# Shaping a minibinder against a Ruminococcus DUF1893 protein

The target was a DUF1893 domain-containing protein from Ruminococcus. Its binding site combined one face of a helix with neighboring strands and loops.

Target sequence: MITEMTYARQMLSIGGYKLVVCAKDSVHVSEDSGLDSLLSLVGEDTWIGAAAADKVVGKAAAMLFVLLRVKSLYAEVITETAKAVLEAQGIECVYGTLVERLIDADGKVCPSELAVENVVDPSDAPAALK

Starting minibinder, 63 residues: KKKKKKRRRRNRRRMRRMKRELMRLFKKELGDDEDVDEEHMSKIIDLFLEQYFKREDEKLANQ

Predicted complex (target, then binder):
């Protein structure tokens, strides 16, 4: 267990955030239910090797974490596809609940998950999510 | 004006109390056997708390 993952997980819980990214000298927090906050971090070297904590991680979020080059991730809820994306890149993943798909209250698949359904290379995910 | 200044002082006291509790909690979660870099931990908690109370102030300003 890495030290920054412990920090990120605690910050997520105590702060009531949906996303925390904790690097050695930087912290990003967000209440954003969507991916705009996470997308805004793509391209910043600040987050290389960071630990993240997130309430709900699907394939779209997982690909963005790959682009940030985080080292580890805690997810309260994660999809099977997201887990596979992270593991393929050697990102340590700890989670509470593993689910097959992210489905909204109406039984519909999350729009972001549909947008990246056929994306293979994480570098293509930001354009698909636009 | 006077109300804003009093709120800022209250938030600074809350921040200091919350920092002490978070330092204790983070050390507990890392366990007794962990080699804890308290200077680094303190820096991370400061960054978190700065953002946390900034968010609280924004919520109050929008009410």
């Amino acid at each position: 267990m890495i030290t920054e993952m412990t920090y990120a997980r605690q910050m997520l819980s105590i702060g009531g955030y949906k996303l925390v990214v904790c690097a050695k000298d930087s912290v990003h927090v967000s209440e954003d239910s969507g991916l705009d906050s996470l997308l805004s971090l793509v391209g910043e070297d600040t987050w290389i090797g960071a630990a993240a904590a997130d309430k709900v991680v699907g394939k779209a979020a997982a690909m963005l974490f790959v682009l940030l080059r985080v080292k580890s991730l805690y997810a309260e809820v994660i999809t099977e596809t997201a887990k596979a994306v992270l593991e393929a890149q050697g990102i340590e993943c700890v989670y509470g609940t593993l689910v097959e798909r992210l489905i909204d209250a109406d039984g519909k698949v999350c729009p972001s998950e549909l947008a990246v359904e056929n994306v293979v290379d994480p570098s293509d995910a930001p354009a698909a999510l636009k | 004006k006077k109300k804003k200044k009093k709120r800022r002082r209250r938030n600074r006291r809350r921040m200091r109390r919350m920092k002490r509790e978070l330092m204790r909690l983070f050390k507990k979660e890392l366990g007794d056997d962990e080699d804890v870099d308290e200077e680094h931990m303190s820096k991370i908690i400061d960054l978190f708390l700065e953002q946390y109370f900034k968010r609280e102030d924004e919520k109050l300003a929008n009410q």

The target's Tyr7, Met11 and Ile14 on the helix, with Cys22, Val27 and Val29 on the strands, offered a largely nonpolar surface, accompanied by the charged Glu4, Lys24, Asp25 and Glu31. The binder's first helix lay against the target helix, while its second also reached the strands and loops.

All structures and outcomes described here were computed from predicted models of the interface, not measured. Each candidate carried two swaps in the binder and was compared with the template, the best design up to that point.

## 1. Positions 18 and 44

Aspartate in place of Met18, with valine in place of Ile44, was predicted to weaken binding greatly. Ile44, on the second helix, had rested against the target's Tyr7, Met11, Cys22 and Val27. Valine, one carbon smaller, no longer reached Val27, and the binder's His40 and Gln51 lost their hydrogen bonds to the target backbone. On the first helix, aspartate gave up only a glancing contact with the target's Ile14. Looser packing at position 44 therefore seemed the likelier cause.

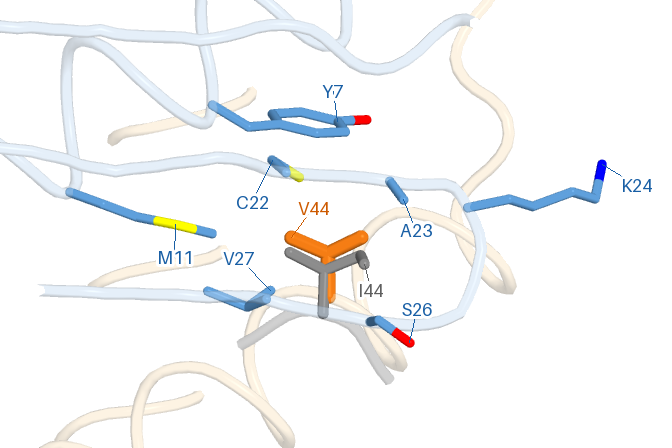
Valine in place of Ile44 near the target's Tyr7, Met11, Cys22 and Val27, with the old side chain gray, the new one orange and target residues blue. Dashes in these pictures mark polar contacts in a single prediction; the description keeps to bonds found in a majority of the models.

## 2. Positions 25 and 48

Valine in place of Leu25 and methionine in place of Phe48 were computed to be highly unfavorable. Leu25, on the first helix, had covered the target's Ile14, and Phe48, on the second, had met its Met11, Gly15 and Tyr17. The candidate could not be placed reliably on the target. Both swaps preserved nonpolar character, which suggested that size and shape mattered at one or both positions.

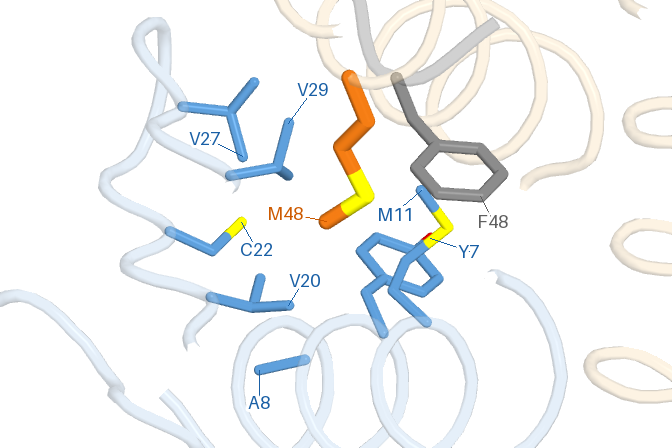
Methionine in place of Phe48, with the target's Tyr7, Met11, Val27 and Val29.

## 3. Positions 25 and 40

With arginine in place of Leu25 and phenylalanine in place of His40, predicted affinity fell. Arginine kept contact with the target's Ile14 and added Gln10. Phenylalanine, on the second helix, spread over the target's Glu4, Tyr7 and Lys24, but its ring could not reproduce histidine's hydrogen bond to the Lys24 backbone. The binder's Gln51 also lost its bond to the backbone of target Val27. The added packing apparently did not repay these losses.

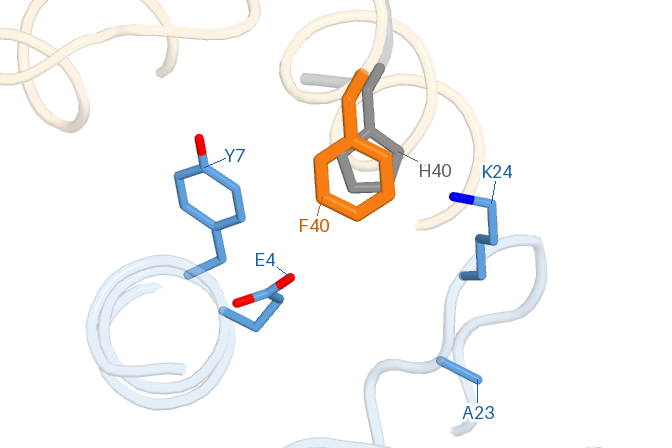
Phenylalanine in place of His40, beside the target's Glu4, Tyr7, Ala23 and Lys24.

## 4. Positions 25 and 43

Isoleucine in place of Leu25, with arginine in place of Lys43, was predicted to strengthen binding. Isoleucine touched the target's Gln10 as well as Ile14, and the binder's Leu30 gained contact with target Tyr7. On the second helix, arginine gave up lysine's packing against the target's Asp25 but kept the salt bridge, a role suited to its flat guanidinium group. Either a snugger first helix or a better charge pair could have explained the gain. This candidate became the template.

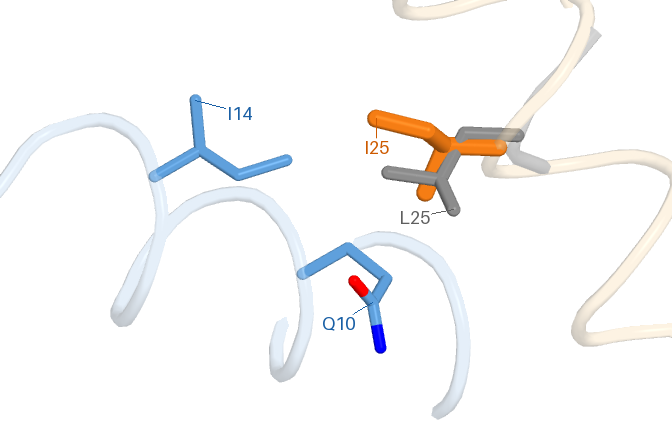
Isoleucine in place of Leu25, with the target's Gln10 and Ile14.

## 5. Positions 44 and 48

Methionine in place of Ile44 and alanine in place of Phe48 were expected to hurt severely. The original residues had together covered the target's Met11 and its nonpolar surroundings, and without them no dependable binding arrangement emerged. Removing an aromatic ring while trading a branched side chain for a flexible one probably hollowed out this hydrophobic center.

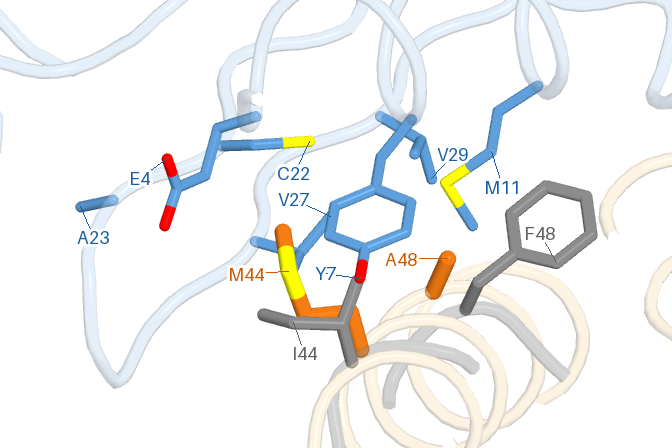
Methionine in place of Ile44 and alanine in place of Phe48, near the target's Tyr7, Met11, Cys22 and Val27.

## 6. Positions 40 and 51

With glutamine in place of His40 and lysine in place of Gln51, predicted affinity rose. Glutamine retained the hydrogen bond to the target's Lys24 backbone and added one to Glu4, as an amide with two donor hydrogens can. Farther along the second helix, lysine kept the bond to the target's Val27 backbone and lay against Val27 as well as Val29. These additions plausibly outweighed the loss of packing between the binder's Tyr52 and target Tyr17. Both swaps passed into the template.

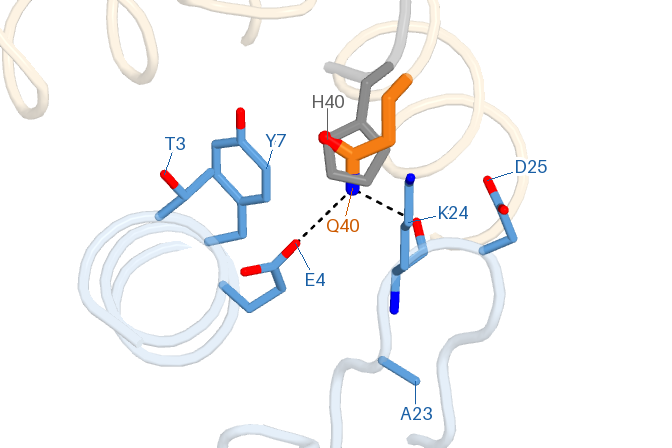
Glutamine in place of His40, with the target's Glu4, Tyr7 and Lys24.

## 7. Positions 11 and 40

Phenylalanine in place of Asn11, with asparagine in place of Gln40, was predicted to be very damaging. Position 11, on the binder's first helix, made no lasting target contact in either form. Asparagine, one methylene shorter than glutamine, lost the hydrogen bonds to the target's Glu4 and Lys24 and merely grazed Glu4 and Tyr7. The binder's Ile44 also parted from target Met11. The amide seemed to need glutamine's full reach.

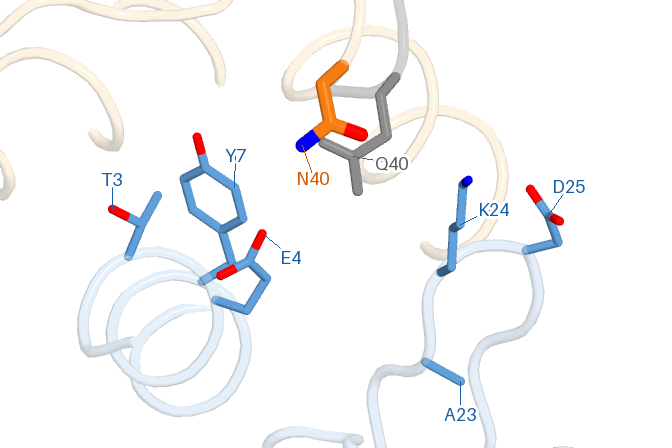
Asparagine in place of Gln40, near the target's Glu4, Tyr7 and Lys24.

## 8. Positions 30 and 48

Tyrosine in place of Leu30 and histidine in place of Phe48 were computed to be strongly unfavorable. Leu30, on the first helix, had nestled against the target's Thr3, Thr6 and Tyr7, whereas tyrosine only brushed Thr6. Histidine formed hydrogen bonds with the target's Tyr7 and Tyr17 but left Met11 and Gly15. The binder shifted, and its Leu22 came away from target Ile14. New polar bonds appeared to be a poor exchange for the earlier nonpolar fit.

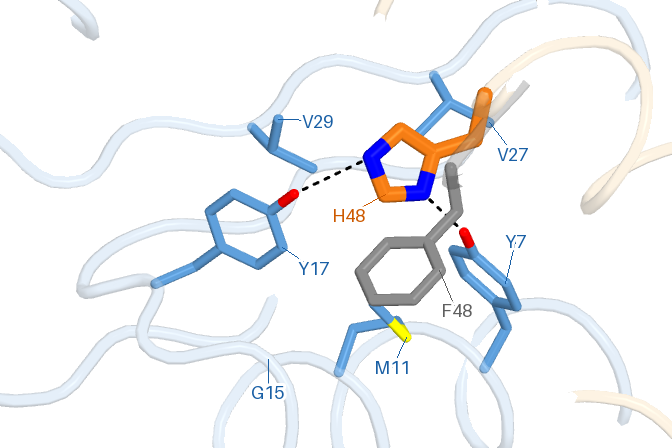
Histidine in place of Phe48, among the target's Tyr7, Met11, Tyr17 and Val27.

## 9. Positions 47 and 51

Glutamine in place of both Leu47 and Lys51 was predicted to be tolerated, leaving binding about the same. On the second helix, Gln47 preserved leucine's packing against the target's Ser26 and Val27 and added hydrogen bonds to the Asp25 and Val27 backbone. Gln51 gained a bond to the backbone of target Val29, but the binder's Arg55 lost its hold on target Gly15 and Tyr17. Those losses, and the cost of stripping water from polar groups, may have canceled the gains. The template was unchanged.

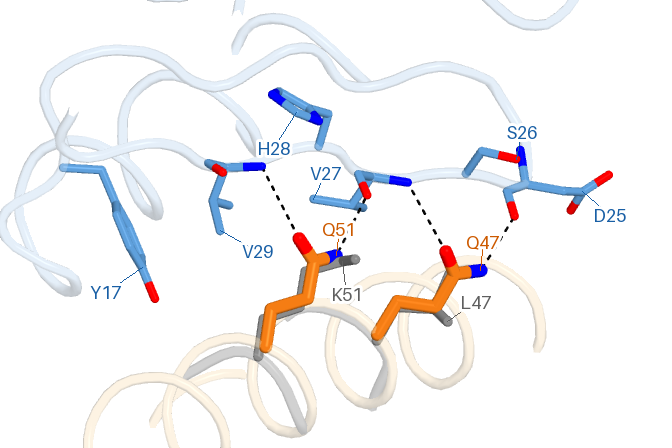
Glutamine in place of both Leu47 and Lys51, along the target's Asp25, Ser26, Val27 and Val29.

## 10. Positions 43 and 47

With serine in place of Arg43 and aspartate in place of Leu47, predicted affinity fell sharply. Arg43 had paired with the target's Asp25, and Leu47 had covered its Ser26 and Val27. No trustworthy placement was found for the candidate. Electrostatics offered a possible explanation, since the swaps removed a positive partner of target Asp25 and introduced a negative charge nearby.

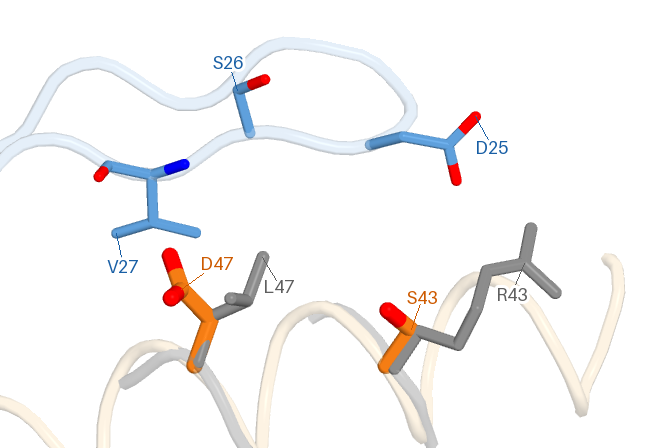
Serine in place of Arg43 and aspartate in place of Leu47, overlaid on the template's pose beside the target's Asp25, Ser26 and Val27.

## 11. Positions 18 and 30

Leucine in place of Met18 and tryptophan in place of Leu30 were expected to hurt considerably. Position 18 lost only its faint touch on the target's Ile14. Tryptophan abandoned the target's Thr3, Thr6 and Tyr7 for Ile2, and the salt bridge from the binder's Lys59 to target Glu31 disappeared. As with tyrosine, a large ring seemed unable to settle where leucine had fitted.

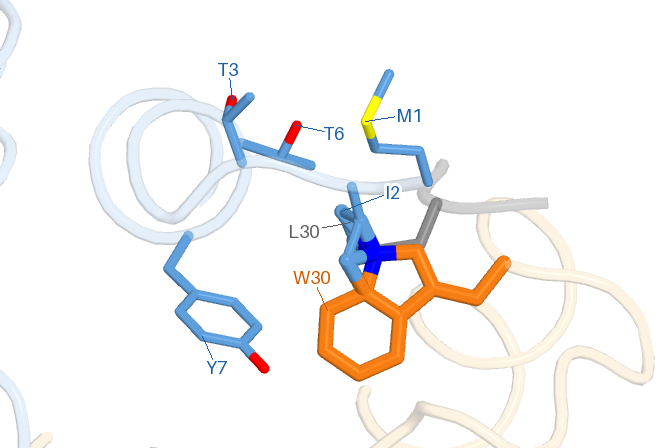
Tryptophan in place of Leu30, with the target's Ile2, Thr3, Thr6 and Tyr7.

## 12. Positions 11 and 13

Tyrosine in place of Asn11, with proline in place of Arg13, was computed to be roughly neutral. Neither first-helix position engaged the target consistently, before or after. Proline usually disrupts a helix, but this stretch was presumably too remote from the interface to matter. Neither swap was carried forward.

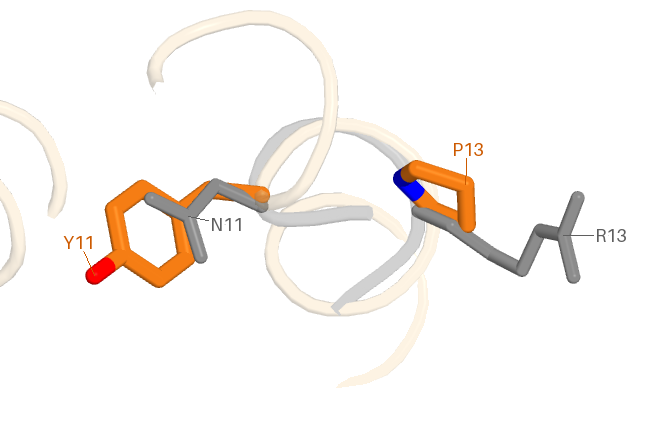
Tyrosine in place of Asn11 and proline in place of Arg13, with no target residue near enough to show.

## 13. Positions 47 and 48

Isoleucine in place of Leu47 and tryptophan in place of Phe48 were predicted to weaken binding drastically. The original pair had spanned the target from Ser26 and Val27 to Met11, Gly15 and Tyr17, while the new pair left the binder's position uncertain. The larger indole may have crowded the site, or isoleucine's branching near the backbone may have spoiled the neighboring fit.

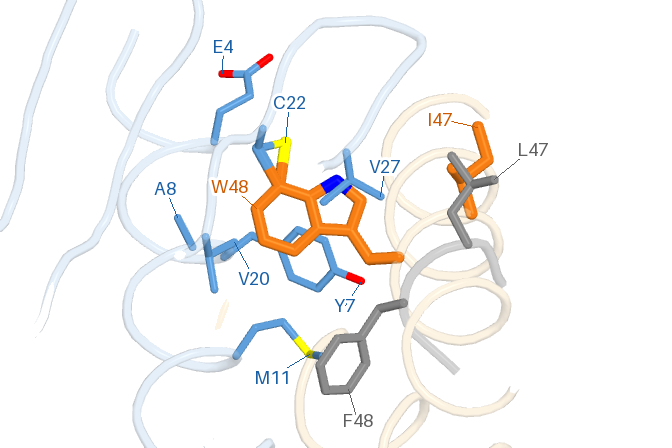
Isoleucine in place of Leu47 and tryptophan in place of Phe48, near the target's Tyr7, Met11, Cys22 and Val27.

## 14. Positions 47 and 52

Arginine in place of Leu47, with isoleucine in place of Tyr52, was predicted to be severely damaging. Leu47 had lain over the target's Ser26 and Val27. Tyr52, also on the second helix, had rested on target Gly15 and made a backbone hydrogen bond with Tyr17. Without a credible model of the new complex, the added charge and the missing ring both remained possible causes.

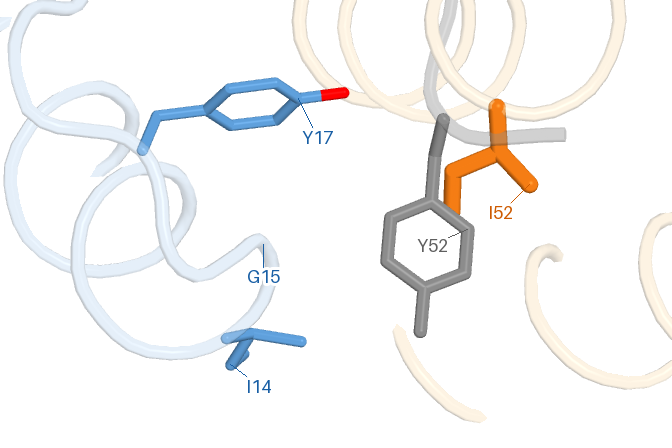
Isoleucine in place of Tyr52, overlaid on the template's pose near the target's Ile14, Gly15 and Tyr17.

## 15. Positions 25 and 44

Leucine in place of Ile25 and lysine in place of Ile44 were computed to be deeply unfavorable. Ile25 had touched the target's Gln10, and Ile44 its Tyr7, Met11, Cys22, Asp25 and Val27. The candidate had no well-defined position on the target. Because leucine at 25 had been accommodated in the starting design, suspicion fell on lysine, whose charge would be costly to bury in a mostly nonpolar patch.

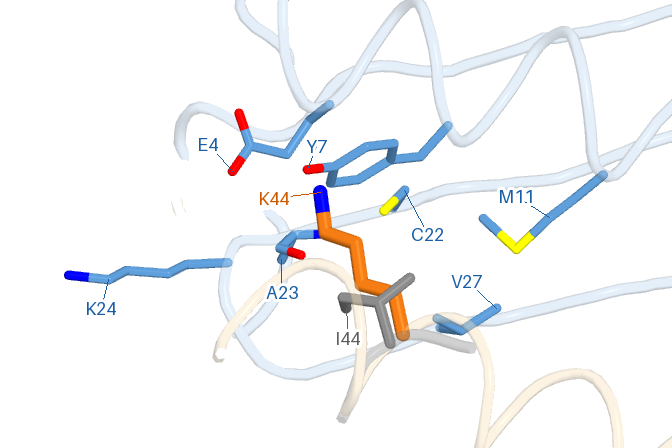
Lysine in place of Ile44, overlaid on the template's pose among the target's Tyr7, Met11, Cys22 and Val27.

## 16. Positions 40 and 41

With tyrosine in place of Gln40 and valine in place of Met41, predicted affinity fell steeply. Valine maintained methionine's contact with the target's Tyr7. Tyrosine leaned on the target's Tyr7 and Lys24 and bonded to the Ala23 backbone, but forfeited the hydrogen bonds to Glu4 and Lys24. The binder's Leu30 and Ile44 also lost some packing. As with phenylalanine and asparagine at position 40, the missing hydrogen bonding was a likely contributor.

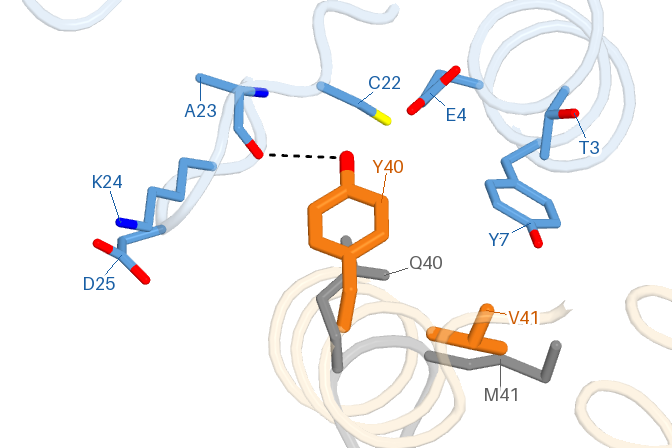
Tyrosine in place of Gln40 and valine in place of Met41, with the target's Glu4, Tyr7, Ala23 and Lys24.

## The resulting design

Candidate 6 was the best overall, carrying isoleucine in place of Leu25, glutamine in place of His40, arginine in place of Lys43 and lysine in place of Gln51. Its interface was modelled with confidence, and its predicted binding was far stronger than that of the starting design.

Final sequence: KKKKKKRRRRNRRRMRRMKRELMRIFKKELGDDEDVDEEQMSRIIDLFLEKYFKREDEKLANQ

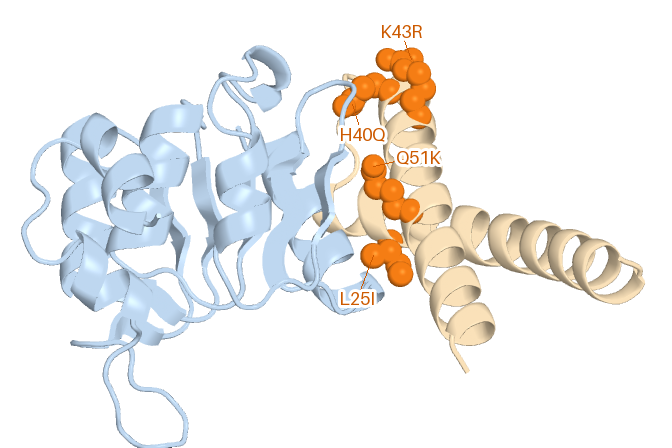
The whole final complex, with the target pale blue, the binder pale orange and the side chains that differ from the start as orange spheres.

## What the target asked of a binder

The predictions favored a closely fitted nonpolar center, with binder Ile44 and Phe48 around the target's Met11, and binder Leu30 against its Thr3, Thr6 and Tyr7. Every candidate that altered one of these three fared much worse, although paired swaps left individual blame uncertain. The binder's Leu22, Ile25 and Phe26 extended the packing along the target helix.

Around that center, the models preferred polar side chains with sufficient reach: glutamine at 40 for the target's Glu4 and Lys24 backbone, and lysine or glutamine at 51 for its Val27 backbone. The favored design also paired Arg43 with target Asp25, and Arg55 and Lys59 with target Glu31. Binder position 47 accepted leucine or glutamine.

The predictions argued against charges at binder positions 44 and 47, large rings at 30, resizing Ile44 or Phe48, and any residue at 40 that surrendered the bond to the target's Lys24 backbone.